Interviewer: The target is the DNA-binding response regulator MtrA.

Target sequence: MGDIRRILHVEDDPDIREIALLALSDLGGFDVLQCASGAEAVAHAEGFAPELLLLDVMMPGMSGFETLAALRKIAGLVQTPAIFMTSKDVSSQQHFEIHSTAIGAIQKPFDPVRLPDQLRQIVSDAQGI

Starting binder: PDFRKEVDLLRAIVEASGDPDEATALAYAEQPLHHMENDGPTRKLMDMLAKFIMALRRKIASQ

In silico complex, binder last:
């Protein structure tokens, strides 16, 4: 299980998507599908079969929470681990929802050099290894 | 290459503007620069930093 390869990344800011792609694909060696919205993610996720969902919380239209709920209606993704990307100011309600639905969170702005290792560590910790 | 000098010049522009999108782009650029200074440059870090600097310049130019 320690070998997560396919990451679905959902982020509406094109500059942040570019930064994350360089970090995760070029530096981290992951296979990354990026979507600009929750709706796009729902449309493409099944064909990609992601092993990890990396979801920005604050997005126009569908939030990261709504996106995760929709993705988990897809039979192949019910158990897929999720990590949220959050702002520095997380409400008590957001904190609860993150911890009840995901395996962790990464605060933005993230360190692009360390992002691959952060994701691997969160996954490893969630699996007890 | 003098990436620190270039980032420092762009920081002055960003601070004068007060634009939060520029500040965010600057924060992302400073991370690979910091790693290069502490751990040494690699081709991947230099390429990443060059791209982040270009993205920051685009944000400044669009303001």
């Amino acid at each position: 299980m320690g070998d997560i390869r396919r990451i679905l990344h959902v982020e509406d800011d094109p500059d942040i998507r570019e930064i994350a792609l360089l970090a995760l694909s070029d530096l981290g060696g992951f296979d990354v599908l990026q979507c600009a919205s929750g709706a796009e993610a729902v449309a493409h996720a099944e064909g990609f079969a992601p092993e990890l969902l990396l979801l920005d919380v604050m997005m126009p239209g569908m939030s990261g929470f709504e996106t995760l709920a929709a993705l988990r209606k897809i039979a192949g993704l019910v158990q897929t681990p999720a990590i949220f990307m959050t702002s520095k100011d997380v409400s008590s309600q957001q904190h609860f929802e993150i911890h009840s639905t995901a395996i962790g969170a990464i605060q933005k702005p993230f360190d692009p050099v360390r992002l691959p290792d952060q994701l691997r560590q969160i996954v490893s910790d969630a699996q007890g290894i | 290459p003098d990436f620190r000098k270039e980032v420092d010049l762009l920081r002055a522009i960003v601070e004068a503007s007060g634009d939060p999108d520029e500040a965010t782009a600057l924060a992302y650029a400073e991370q690979p620069l910091h790693h290069m200074e502490n751990d040494g440059p690699t081709r991947k870090l230099m390429d990443m930093l060059a791209k982040f600097i270009m993205a920051l310049r685009r944000k400044i130019a669009s303001q």

All structures and binding effects here are computed, and only experiments could confirm them.

What does A27W do in the binder's second helix?

Designer: Predicted affinity increases greatly. The starting binder has no reliably modelled position on the target, whereas W27 now rests against target P109 and F110. Its broad ring probably covers this nonpolar loop as alanine cannot. This variant becomes the reference.

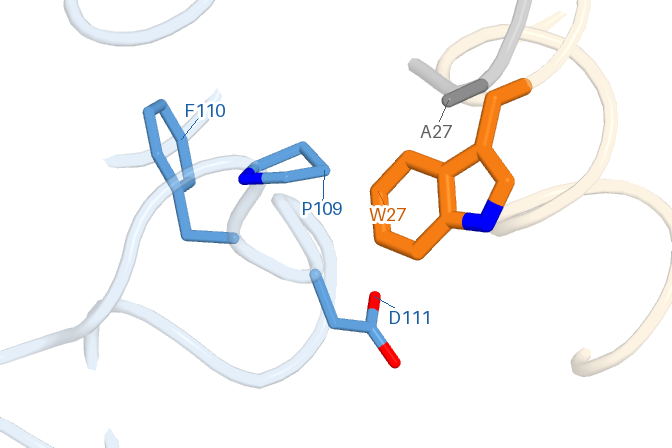
A27W beside target P109, F110 and D111, with the old side chain gray, the new one orange and target residues blue. Throughout, dashed lines are the polar contacts of just the one model drawn; some don't hold up in repeat predictions, and the text doesn't count them.

Interviewer: What about R43P+A55I, in the third helix?

Designer: The predicted effect is positive, and both changes join the reference. Neither residue at 43 has a lasting target contact. I55, unlike alanine, reaches target helix residues D15, E18 and I19, and binder R58 gains a salt bridge to target D15. These gains may outweigh binder D47 approaching the similarly charged target D26, though neither change is tested alone.

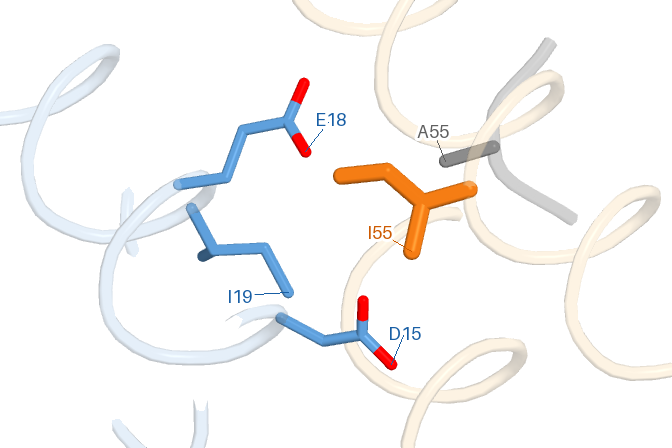
A55I with target D15, E18 and I19.

Interviewer: How does Q31F+H35K fare, in the second helix?

Designer: It is expected to be a much weaker binder. F31 keeps glutamine's contacts with target D111 and P112. K35 still touches target V113 but lacks histidine's hydrogen bond to D111 and contact with R114. Binder W27 and M48 also lose some packing.

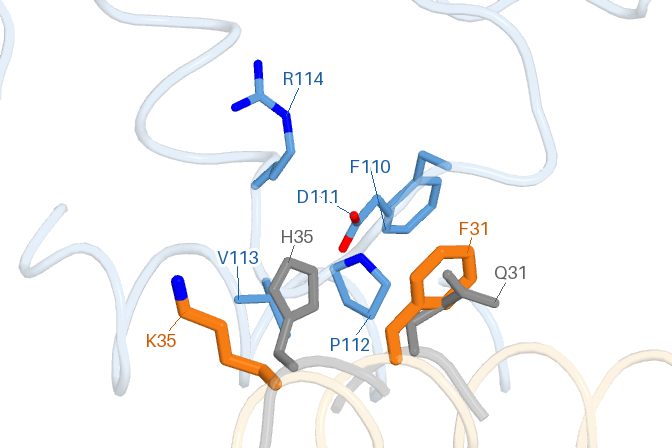
Q31F+H35K with the target stretch from F110 to R114.

Interviewer: And Q31F+H35S?

Designer: Predicted affinity again decreases sharply. Serine likewise keeps only target V113. Losing histidine's hydrogen bond is a plausible cause, but both variants contain Q31F, which could also be responsible.

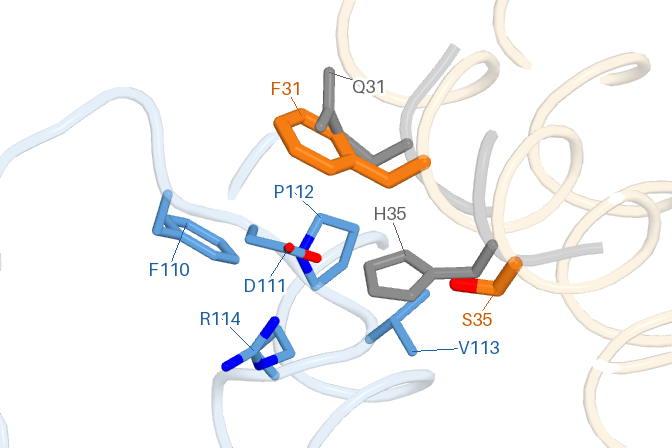
Q31F+H35S beside target F110 through R114.

Interviewer: What happens with Y28M+H35D, on that same helix?

Designer: The predicted effect is strongly negative. Methionine preserves tyrosine's packing against target I16, I19, P109, F110 and P112, but not its hydrogen bond to the F110 backbone. D35 trades histidine's interactions for a salt bridge with target R114, which apparently cannot offset the combined losses.

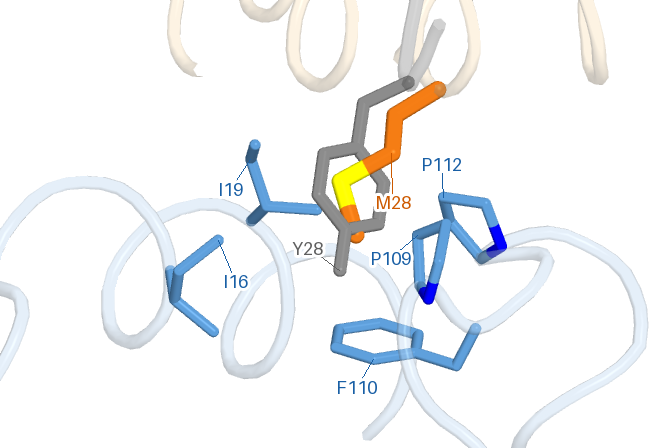
Y28M amid target I16, I19, P109, F110 and P112.

Interviewer: And Y28R alone?

Designer: Predicted affinity decreases steeply. Of tyrosine's partners, arginine retains only target I19. Its charge probably suits this nonpolar patch between helix and loop poorly.

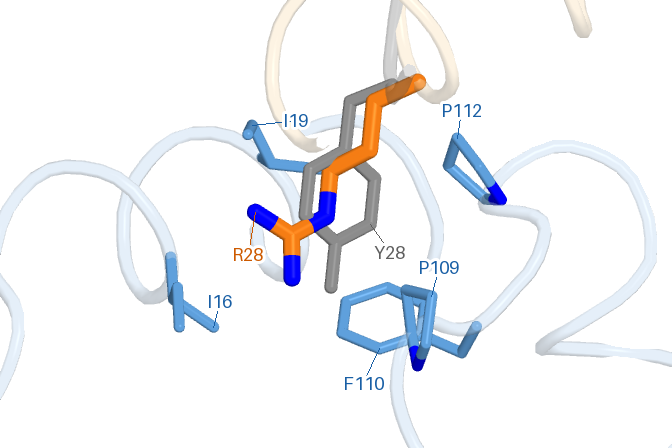
Y28R with target I16, I19, P109, F110 and P112.

Interviewer: What does Y28V+M48A give?

Designer: Predicted affinity is about unchanged, so the reference stays. Valine still meets target I19, F110 and P112, without the hydrogen bond. In the third helix, A48 keeps target L27 but gives up A23 and P112. Binder K59 gains contact with target D15, yet the contacts do not really explain why so much loss is tolerated.

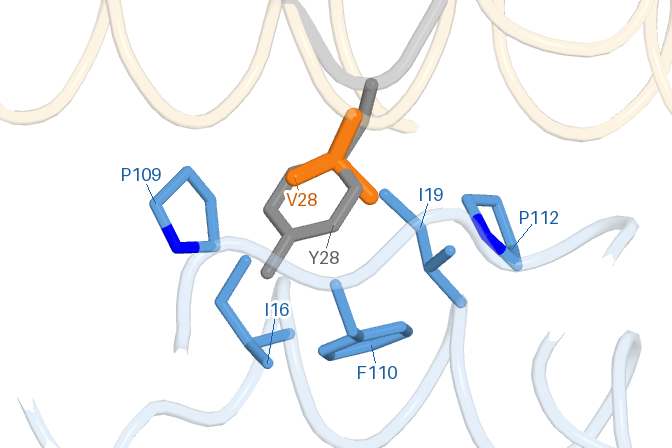
Y28V near target I16, I19, P109, F110 and P112.

Interviewer: What about L9E, in the first helix?

Designer: The predicted effect is neutral. Neither leucine nor glutamate consistently touches the target here, which may be why the added charge matters little. The change is not kept.

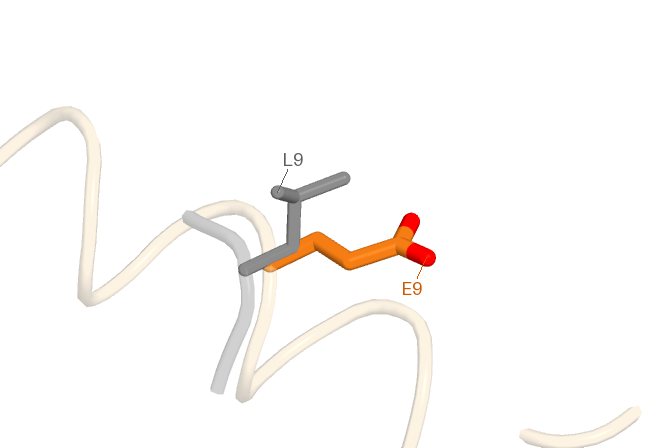
L9E, with no target residue near enough to draw.

Interviewer: And H34Q, in the second helix?

Designer: It is expected to bind about as well as the reference, which keeps H34. Unlike its neighbour H35, this position has no persistent target contact with either side chain.

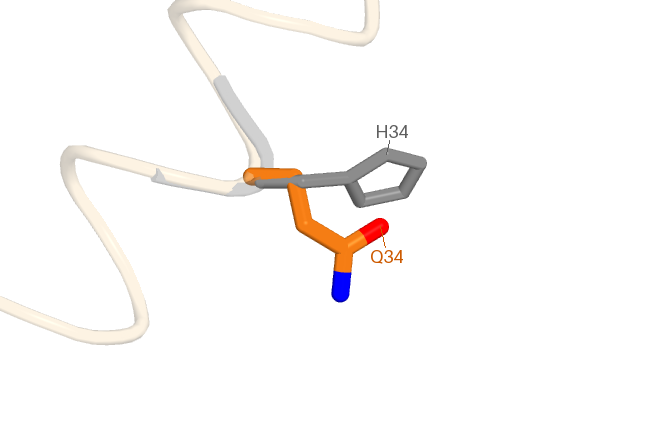
H34Q, with no target residue within drawing range.

Interviewer: How does I55F compare?

Designer: Predicted affinity decreases. Phenylalanine meets the same target residues, D15, E18 and I19, but binder R58 loses its salt bridge, K44 its hydrogen bond to the target D26 backbone, and M48 its contact with target P112. The bulkier ring may shift how the third helix sits.

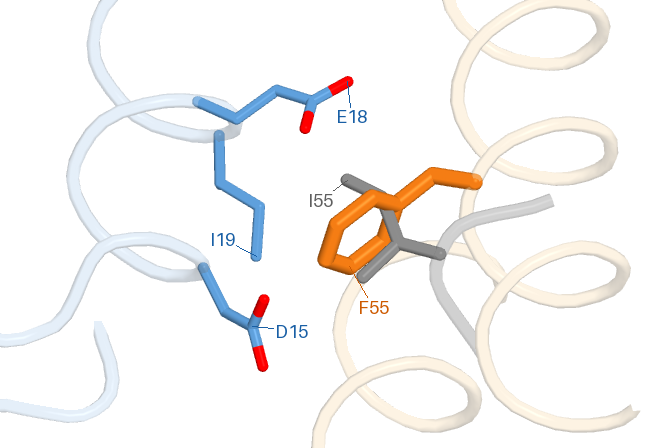
I55F against target D15, E18 and I19.

Interviewer: What comes of P32L+M48V?

Designer: This is expected to be a far weaker binder. Position 32, in the second helix, moves from target V113 to P112. V48 keeps target L27 but exchanges A23 and P112 for L22 and D26. Binder Y28, Q31 and L45 also lose contacts, suggesting a wider rearrangement that either change could cause.

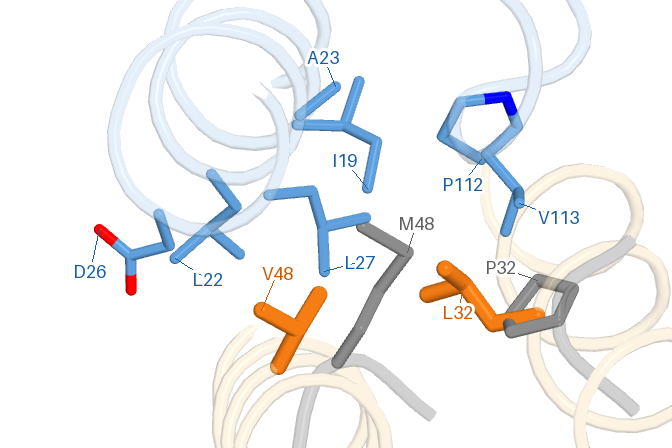
P32L+M48V with target I19, L22, A23, D26, L27, P112 and V113.

Interviewer: What does Y28K do?

Designer: Its predicted effect is strongly negative. Tyrosine spans the target's helix and loop, whereas with lysine the binder cannot be placed with confidence. As with arginine, a charge seems poorly accommodated here.

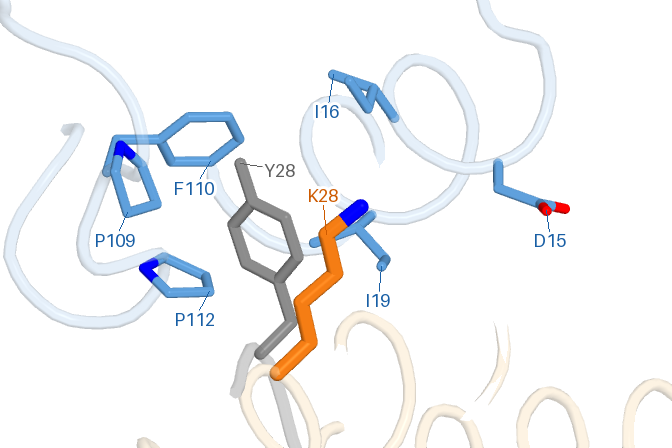
Y28K with target D15, I16, I19, P109, F110 and P112.

Interviewer: And the combination Y28K+M48F?

Designer: Predicted affinity falls far below the reference. F48 adds target L22 and V113 to methionine's contacts, but K28 touches only target P109, and binder W27 and Q31 lose part of their hold on the loop. The extra packing does not appear to compensate for the lysine.

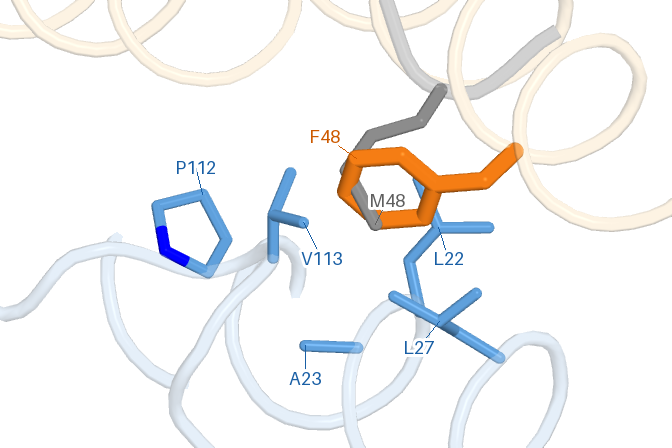
M48F beside target L22, A23, L27, P112 and V113.

Interviewer: What about P32E by itself?

Designer: A much weaker binder is expected. Proline lies against target V113, while the glutamate variant has no dependable binding position. Proline's compact nonpolar ring or its constraint on the backbone may matter, and a negative charge may be unwelcome.

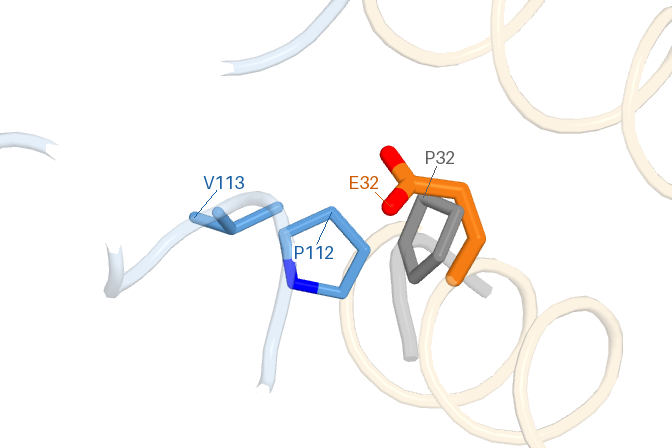
P32E near target P112 and V113.

Interviewer: How does F52I turn out, in the third helix?

Designer: Predicted affinity increases, making this the new reference. Phenylalanine touches target I19, L22 and P112, and isoleucine only I19. However, binder M48 now reaches target L22, and binder K59 meets target D15. The smaller side chain may let its neighbours settle more favorably.

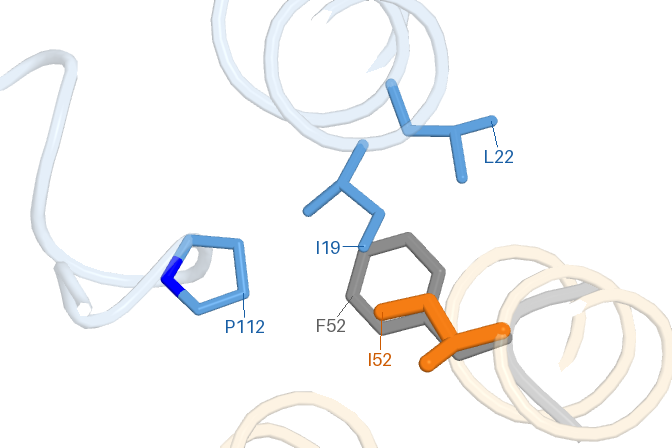
F52I with target I19, L22 and P112.

Interviewer: What is the effect of L45F+M48F, on that helix?

Designer: It is predicted to be strongly negative. Both rings keep their predecessors' target partners: V113 for position 45, and L22, A23, L27 and P112 for 48. Binder P32, K44 and K59 lose packing, although K51 gains a salt bridge to target D26. Crowding is possible, but the contacts do not clearly explain so large a drop.

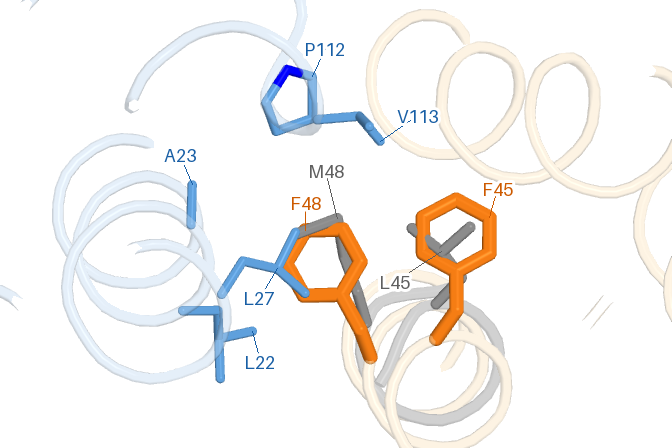
L45F+M48F against target L22, A23, L27, P112 and V113.

Interviewer: And P32N+M48L?

Designer: Predicted affinity decreases greatly. N32 still touches target V113, but L48 retains only target L22, and binder Q31 parts from target D111 and P112. Losing proline's shape, methionine's reach or both could be responsible.

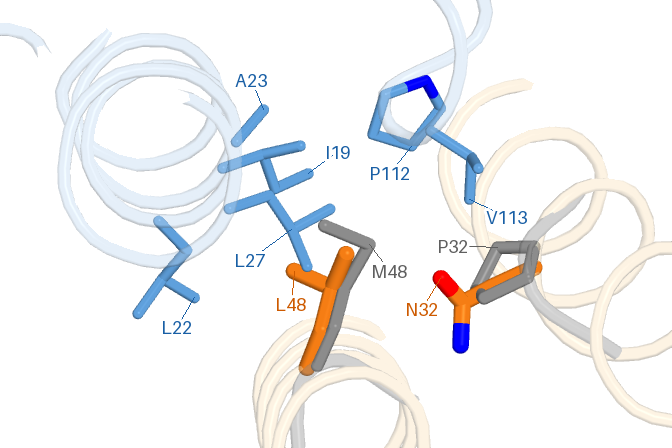
P32N+M48L with target I19, L22, A23, L27, P112 and V113.

Interviewer: Which design ranks highest overall?

Designer: The one carrying A27W+R43P+F52I+A55I, which is expected to be a far stronger binder than the start and has a confidently modelled interface.

Its sequence: PDFRKEVDLLRAIVEASGDPDEATALWYAEQPLHHMENDGPTPKLMDMLAKIIMILRRKIASQ

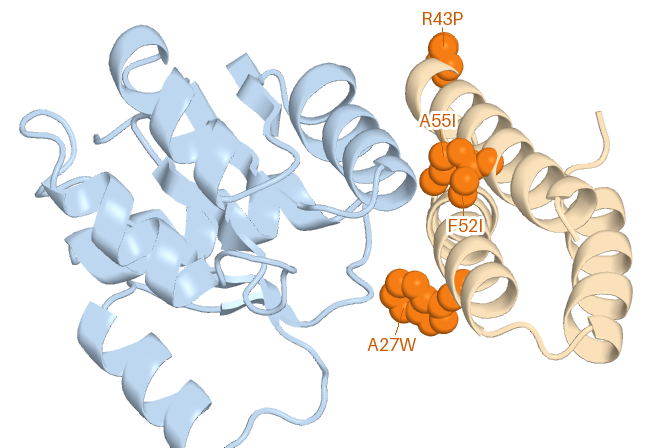
The whole final complex, with the target pale blue, the binder pale orange and side chains that differ from the start as orange spheres.

Interviewer: What does this target want from a binder?

Designer: The predictions favor nonpolar coverage of a target helix and the adjacent loop. On the binder's second helix, that means tryptophan at 27 against target P109 and F110, and an uncharged residue such as tyrosine at 28, spanning helix and loop. They also favor keeping binder Q31, P32 and H35 along the loop, with histidine hydrogen bonding to target D111, although 31 and 35 are never changed alone.

On the third helix, they favor moderately sized nonpolar side chains: L45 against target V113, M48 across target L22, A23, L27 and P112, and isoleucines at 52 and 55 against target I19. Polar contacts border this patch in the final model, where binder K44 bonds to the target D26 backbone, and binder R58 and K59 form salt bridges with target E18 and D15 respectively.

The predictions argue against a positive charge at 28, replacing proline at 32, and phenylalanine at 52, at 55, or at 45 and 48 together. Smaller nonpolar residues at 28 and 48 are tolerated as a pair, so fit appears to matter more than bulk.